Designing a nanobody against reactive intermediate/imine deaminase

Target, reactive intermediate/imine deaminase: MKTEPIRTDAAPAAIGPYSQGIRAGRFVFASGQLPLTPEGELITDNIERASRQAFANLRAVLVAGGADLGSVVKVTIYLAAMEDFAAVNAVYAEVFAEPYPARSTVEVSALPKGSPLEVEAIAVITE

Starting nanobody, numbered sequentially rather than by an antibody scheme: QVQLQESGGGLVQPGGSLRLSCAASGFTFSDYSMSWVRQAPGEGREWVSDIMGPGDHPFYADSVKGRFTIARDNVKNTLYLLMDSLKSDDTAVYYCARGLLSGGPKYLEKIKHWGQGTQVTVSS

The structures here are computer models, and every effect on binding is predicted from them rather than measured.

1. The first mutant combines G104D and Y107F in the binder's CDR3, and predicted affinity rises sharply over the starting design. G104 has no stable partner, whereas D104 rests against target G70. F107 keeps the tyrosine's contacts with target G70 and A97 and adds target L69 and F96, plausibly a good match for a nonpolar ring. Binder S102 now reaches target L69 and binder K106 hydrogen-bonds to the backbone of target G70, although binder D31 loses its salt bridge to target R49. This mutant alone cannot divide the credit between the replacements. Both are kept, and it becomes the baseline.

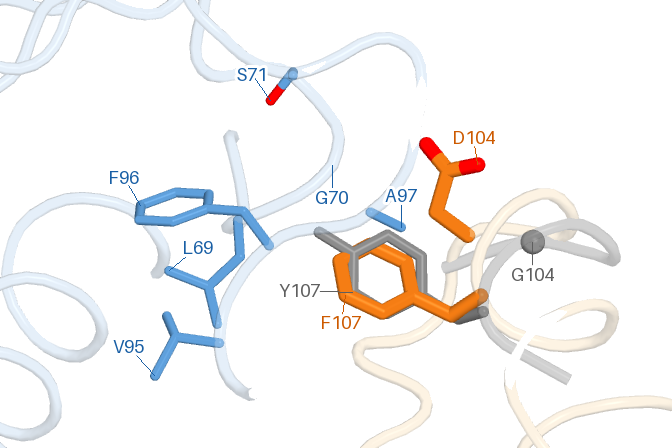
Y107F and G104D beside target L69, G70, F96 and A97, with old side chains in gray, new ones in orange and target residues in blue. Here and below, any dashes link polar atoms that lie close in one sampled model; the text goes by what most predictions agree on, which may be fewer bonds.

2. With S33T in CDR1 and D104G in CDR3, predicted affinity is much lower than the baseline's. S33 grazes target R52 and D104 lies against target G70, but neither new residue holds a contact. The binder shifts, gaining contacts with target R49, R52 and Q53 while losing others with target A56, A60 and E94. The new position seems a poor exchange, though either replacement could be responsible. Neither is kept.

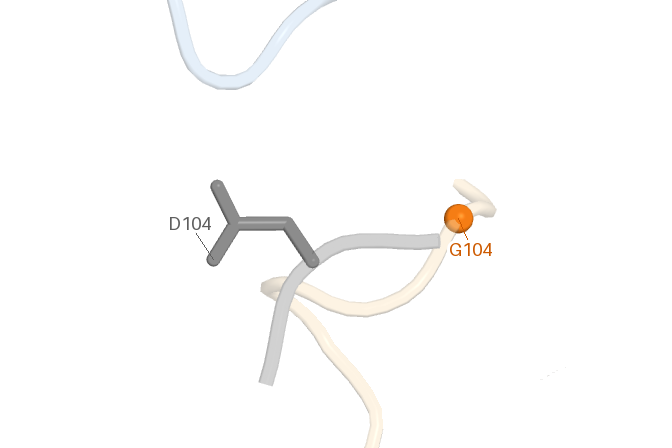
D104G, with the old binder superimposed on the new pose and no target residue near enough to draw.

3. D50Y and G53W, both in CDR2, make predicted affinity fall steeply. In the baseline, D50 forms a salt bridge with target R59, and G53 just brushes target R52. The mutant cannot be placed reliably, so its contacts are unknown. Losing the charge pair and crowding the interface with two large rings are both reasonable suspects. The baseline stays.

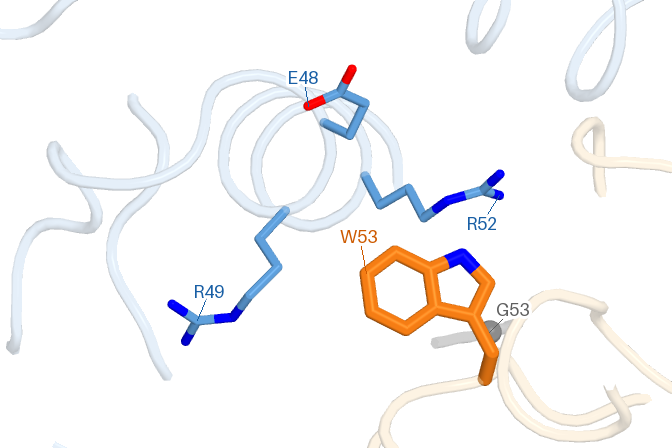
G53W near target E48, R49 and R52, with the mutant superimposed on the baseline pose.

4. K106E reverses a charge in CDR3, and predicted affinity is far lower. The lysine hydrogen-bonds to the backbone of target G70 and lies along target G70 and A97, while the glutamate only skims target A97 and E98. Binder D104 also loses target G70, though binder H57 gains target P38. A carboxylate cannot donate a hydrogen bond as lysine does, and target E98 may repel it. K106 is retained.

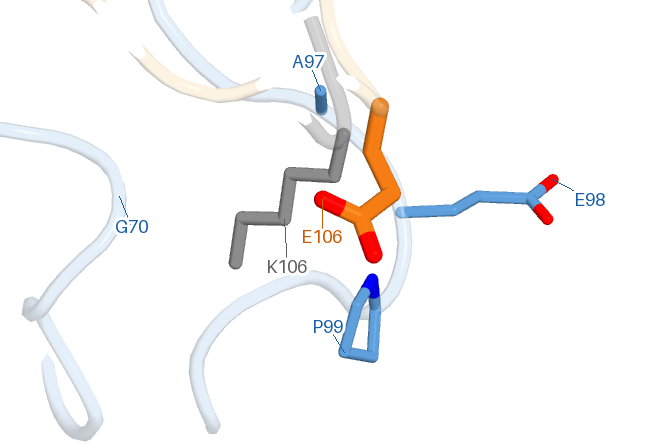
K106E beside target G70, A97, E98 and P99.

5. D31E lengthens an acidic side chain in CDR1 and leaves predicted affinity essentially unchanged. Either residue makes only glancing contact with target R52, which probably explains the tolerance. Binder S102 loses its contact with target L69 at no evident cost. The baseline keeps D31.

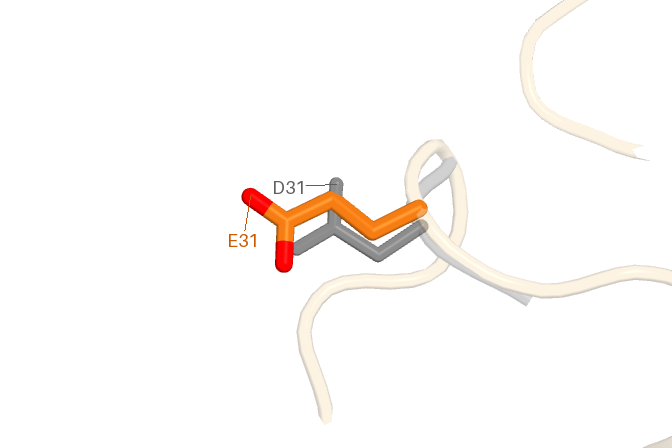
D31E, with no target residue close enough to appear.

6. Pairing P54L in CDR2 with S102Y in CDR3 gives a large fall in predicted affinity. Beforehand, P54 sits against target R52 and S102 against target L69. Afterwards, the binder's position is too uncertain for contacts to be read. Leucine may loosen a loop that proline holds rigid, or tyrosine may be too big for the serine's place, but the pair does not separate these ideas. Both are dropped.

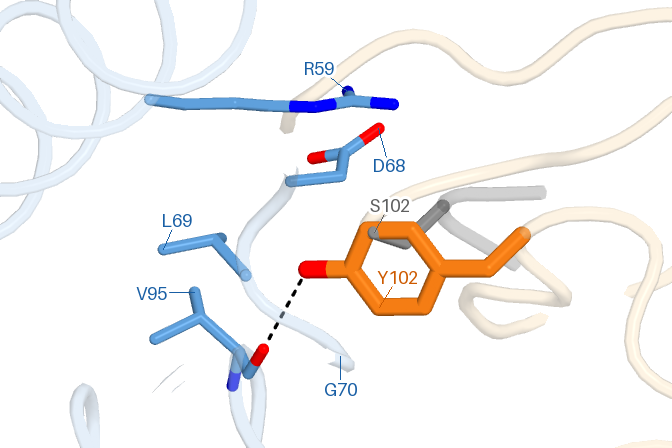
S102Y among target R59, D68, L69, G70 and V95.

7. When CDR3 takes D104N and K106G together, predicted affinity falls. N104 leaves target G70 to lie against target F96 and A97, and it hydrogen-bonds to the backbone of target V95 and A97. G106 lacks the lysine's bond to target G70 and scarcely reaches target A97 and E98. Binder F107 also comes away from target L69 and G70. The new hydrogen bonds apparently do not make up for the losses around target G70, and the baseline stands.

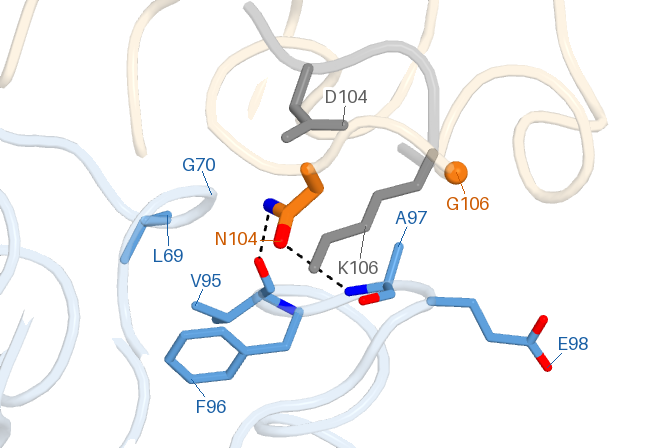
D104N and K106G near target L69, G70 and V95 to E98, with the old binder superimposed on the new pose.

8. F107Y restores the original CDR3 tyrosine, and predicted affinity holds about level. Both rings contact target F96 and A97. Tyrosine gives up target L69 and G70 but gains a hydrogen bond to the backbone of target V95, seemingly an even trade. This mutant differs from the starting design only by G104D, so that replacement appears to account for most of the rise in the first mutant. F107 remains in the baseline.

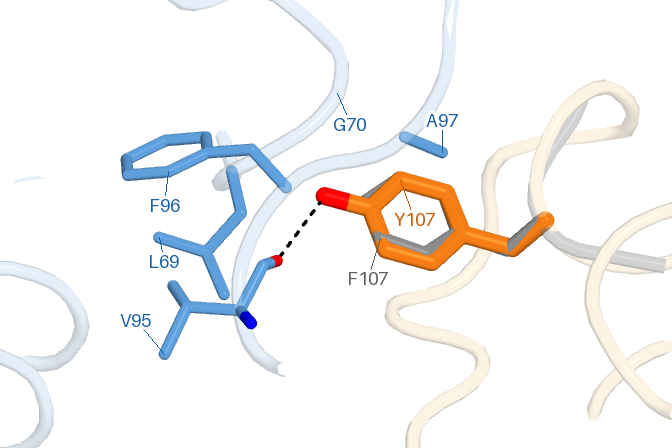
F107Y beside target L69, G70, V95, F96 and A97.

9. For F59E in CDR2, predicted affinity is much lower. The binder's phenylalanine covers target R59, A60 and V63 on a helix, and the mutant has no dependable placement. A glutamate might be expected to pair with that arginine. However, alanine, valine and the arginine's hydrocarbon stem make a largely nonpolar surface, which probably suits a ring better than a charge. Binder F59 stays.

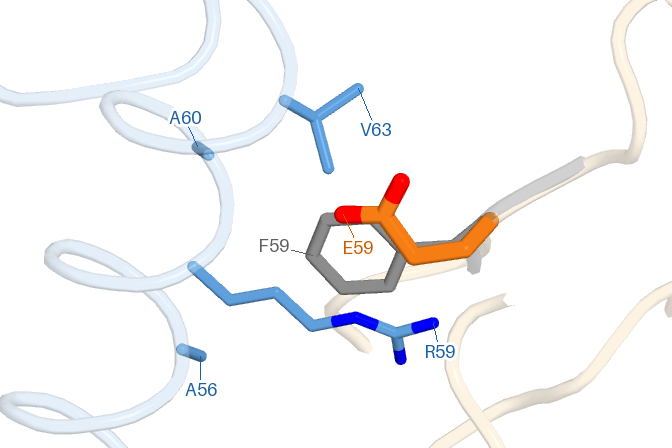
F59E near target A56, R59, A60 and V63, with the mutant superimposed on the baseline pose.

10. S102D adds a negative charge to CDR3, and predicted affinity falls a long way. The serine touches target L69, while the aspartate mutant yields no trustworthy model of the complex. Repulsion from nearby target D68, or the cost of burying a charge, could explain this. Together with mutant 6, it suggests a position suited to a small, neutral side chain. S102 is kept.

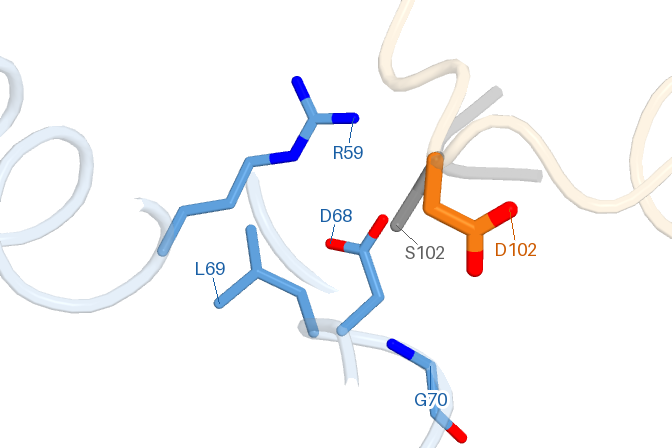
S102D beside target R59, D68, L69 and G70.

11. With H57Q in CDR2, predicted affinity is higher. The histidine hydrogen-bonds to target Q53 and leans on target A56. Glutamine keeps the bond to target Q53, adds one to target N57 and rests against target P38. The backbone of binder G55 also bonds to target Q53, while binder K110 loses its bond to the backbone of target E94. A flexible amide that both donates and accepts hydrogen bonds seems well matched to the target's own amides here. H57Q joins G104D and Y107F in the baseline.

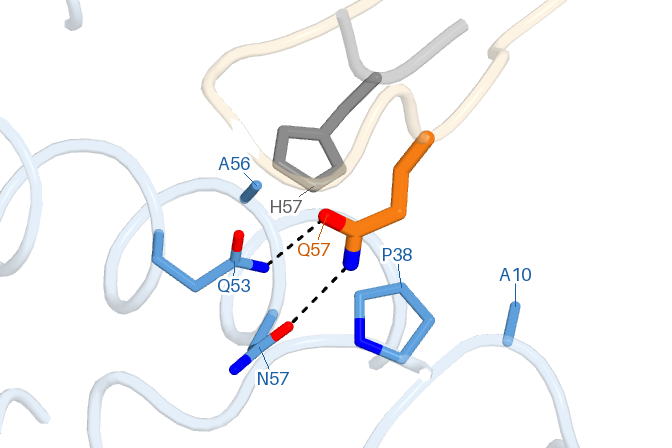
H57Q among target A10, P38, Q53, A56 and N57.

12. F59H in CDR2 and K106F in CDR3 together leave predicted affinity far below that of the new baseline. They replace the ring that covers target R59, A60 and V63 and the amine that bonds to the backbone of target G70. No reliable pose emerges to show the new contacts. Histidine is smaller and more polar than phenylalanine, and a phenylalanine side chain cannot supply lysine's hydrogen bond, so either replacement could do harm. Neither is carried forward.

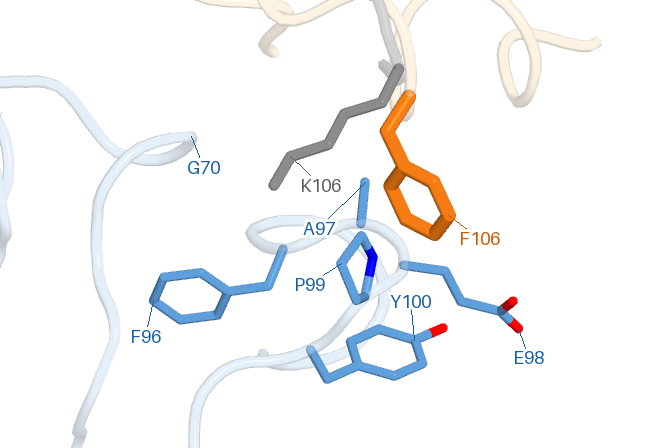
K106F near target G70 and F96 to Y100, with the mutant superimposed on the baseline pose.

13. After P54E in CDR2, predicted affinity falls sharply. In the current baseline, the proline nestles against target I43, R49 and R52. Glutamate exchanges this packing for a salt bridge to target R49. Binder G55 loses its bond to target Q53 and binder K106 loses target A97, though binder K110 gains target E94. The charge pair is probably worth less than proline's close fit and its hold on the loop's shape. P54 is retained.

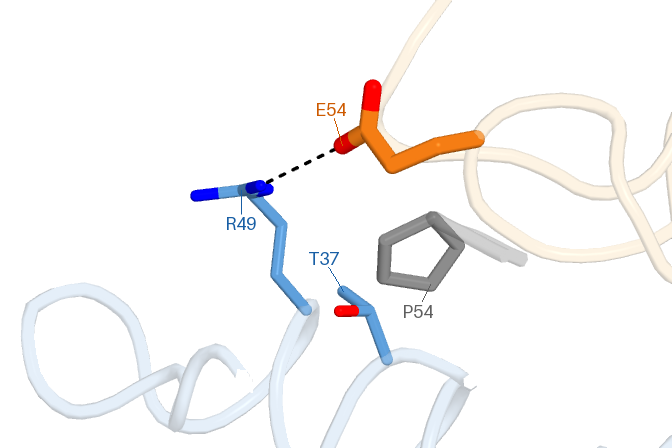
P54E near target T37 and R49, with the old binder superimposed on the new pose.

14. The mutant carrying M52Q in CDR2 and D104N in CDR3 has much lower predicted affinity. Methionine spans target A56 and R59, whereas the more polar glutamine reaches only the alanine. N104 merely brushes target G70 and A97, in place of the aspartate's steadier contact with that glycine. Binder K106 loses its hydrogen bond and its packing, while binder F107 gains target V95. Since both loops lose contacts, the blame cannot be assigned to one replacement. The baseline is unchanged.

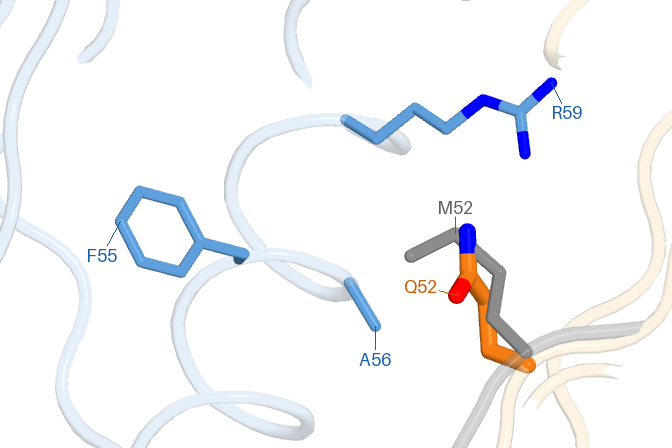
M52Q beside target F55, A56 and R59.

15. M52F in CDR2 comes with K106D in CDR3, and predicted affinity falls heavily. F52 keeps methionine's contacts with target A56 and R59 and adds target F55. D106 gives up the lysine's hold on target G70 and A97 and only grazes target E98. Binder F107 loses target L69, and binder K110 loses its packing against target F96. The resemblance to K106E makes the aspartate the likelier cause, but the effect of M52F alone is unknown. Both are set aside.

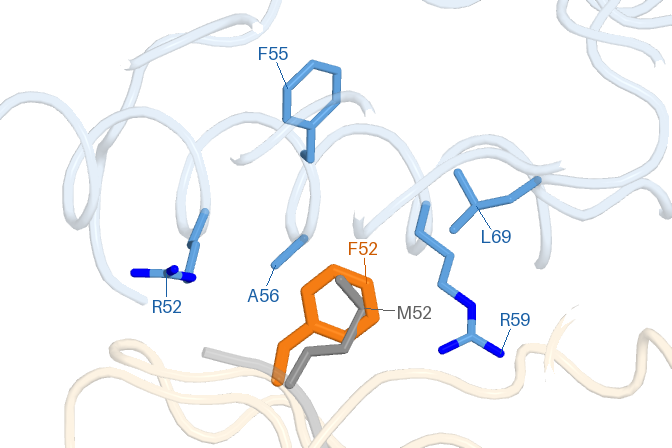
M52F among target R52, F55, A56, R59 and L69.

16. With G55P in CDR2, predicted affinity is far lower. Glycine's backbone hydrogen bond to target Q53 gives way to proline packing against target Q53 and A56. Binder Q57 loses both target P38 and its bond to target N57, and binder L100 loses target L69. Proline has no backbone NH and allows fewer conformations than glycine, so it probably disturbs the loop's hydrogen-bond network. G55 stays.

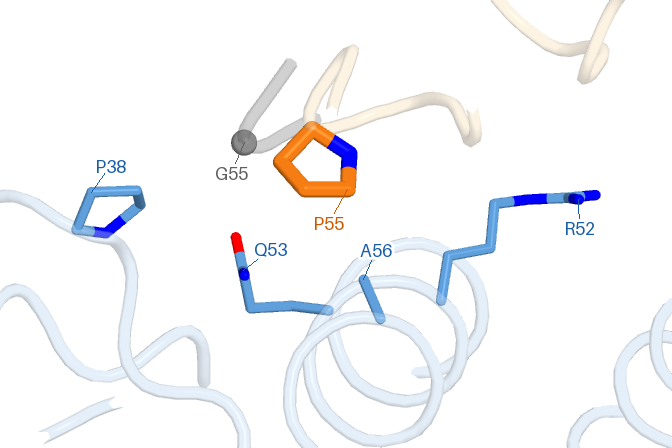
G55P beside target P38, R52, Q53 and A56.

The best design overall is mutant 11, which carries H57Q, G104D and Y107F. Its predicted affinity is far higher than the starting design's, and its interface is modelled with confidence.

Final sequence: QVQLQESGGGLVQPGGSLRLSCAASGFTFSDYSMSWVRQAPGEGREWVSDIMGPGDQPFYADSVKGRFTIARDNVKNTLYLLMDSLKSDDTAVYYCARGLLSGDPKFLEKIKHWGQGTQVTVSS

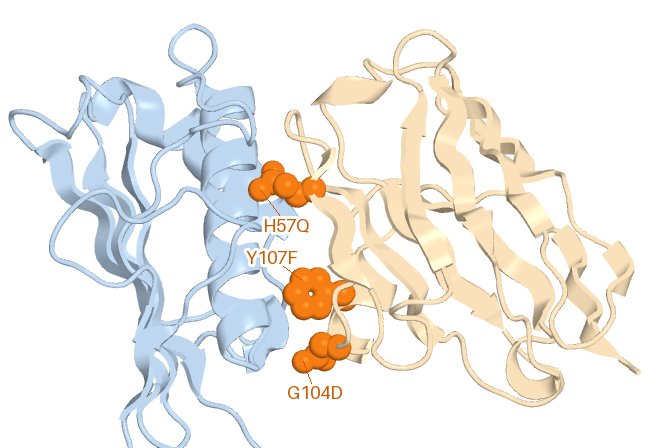
The whole final complex, with the target in pale blue, the binder in pale orange and the side chains from H57Q, G104D and Y107F as orange spheres.

The predictions favor a binder that holds two neighboring patches. On the target's helical face, CDR2 supplies an acid, D50, to pair with target R59, and nonpolar side chains, M52 and F59, to cover target A56, R59, A60 and V63. Binder P54 fits against target I43, R49 and R52. The backbone of binder G55 bonds to target Q53, and the amide of binder Q57 bonds to target Q53 and N57. In CDR1, D31 pairs with target R49 in the final model, although that contact comes and goes and glutamate is tolerated there.

On the patch formed by target L69, G70 and A93 to A97, CDR3 combines packing with hydrogen bonds to the target's backbone. Here the predictions favor a small, neutral residue at binder position 102, aspartate at 104, lysine at 106 and either phenylalanine or tyrosine at 107. Binder L100 and K110 add contacts, but no replacement tests them.

The predictions argue against acids at binder positions 54, 59, 102 and 106, and against proline at 55. Bulky rings at 50, 53 and 102 are also suspect, though they appear only in paired replacements. Against this target, the predictions favor preserving the existing packing and backbone hydrogen bonds over gaining a new salt bridge or contact at their expense.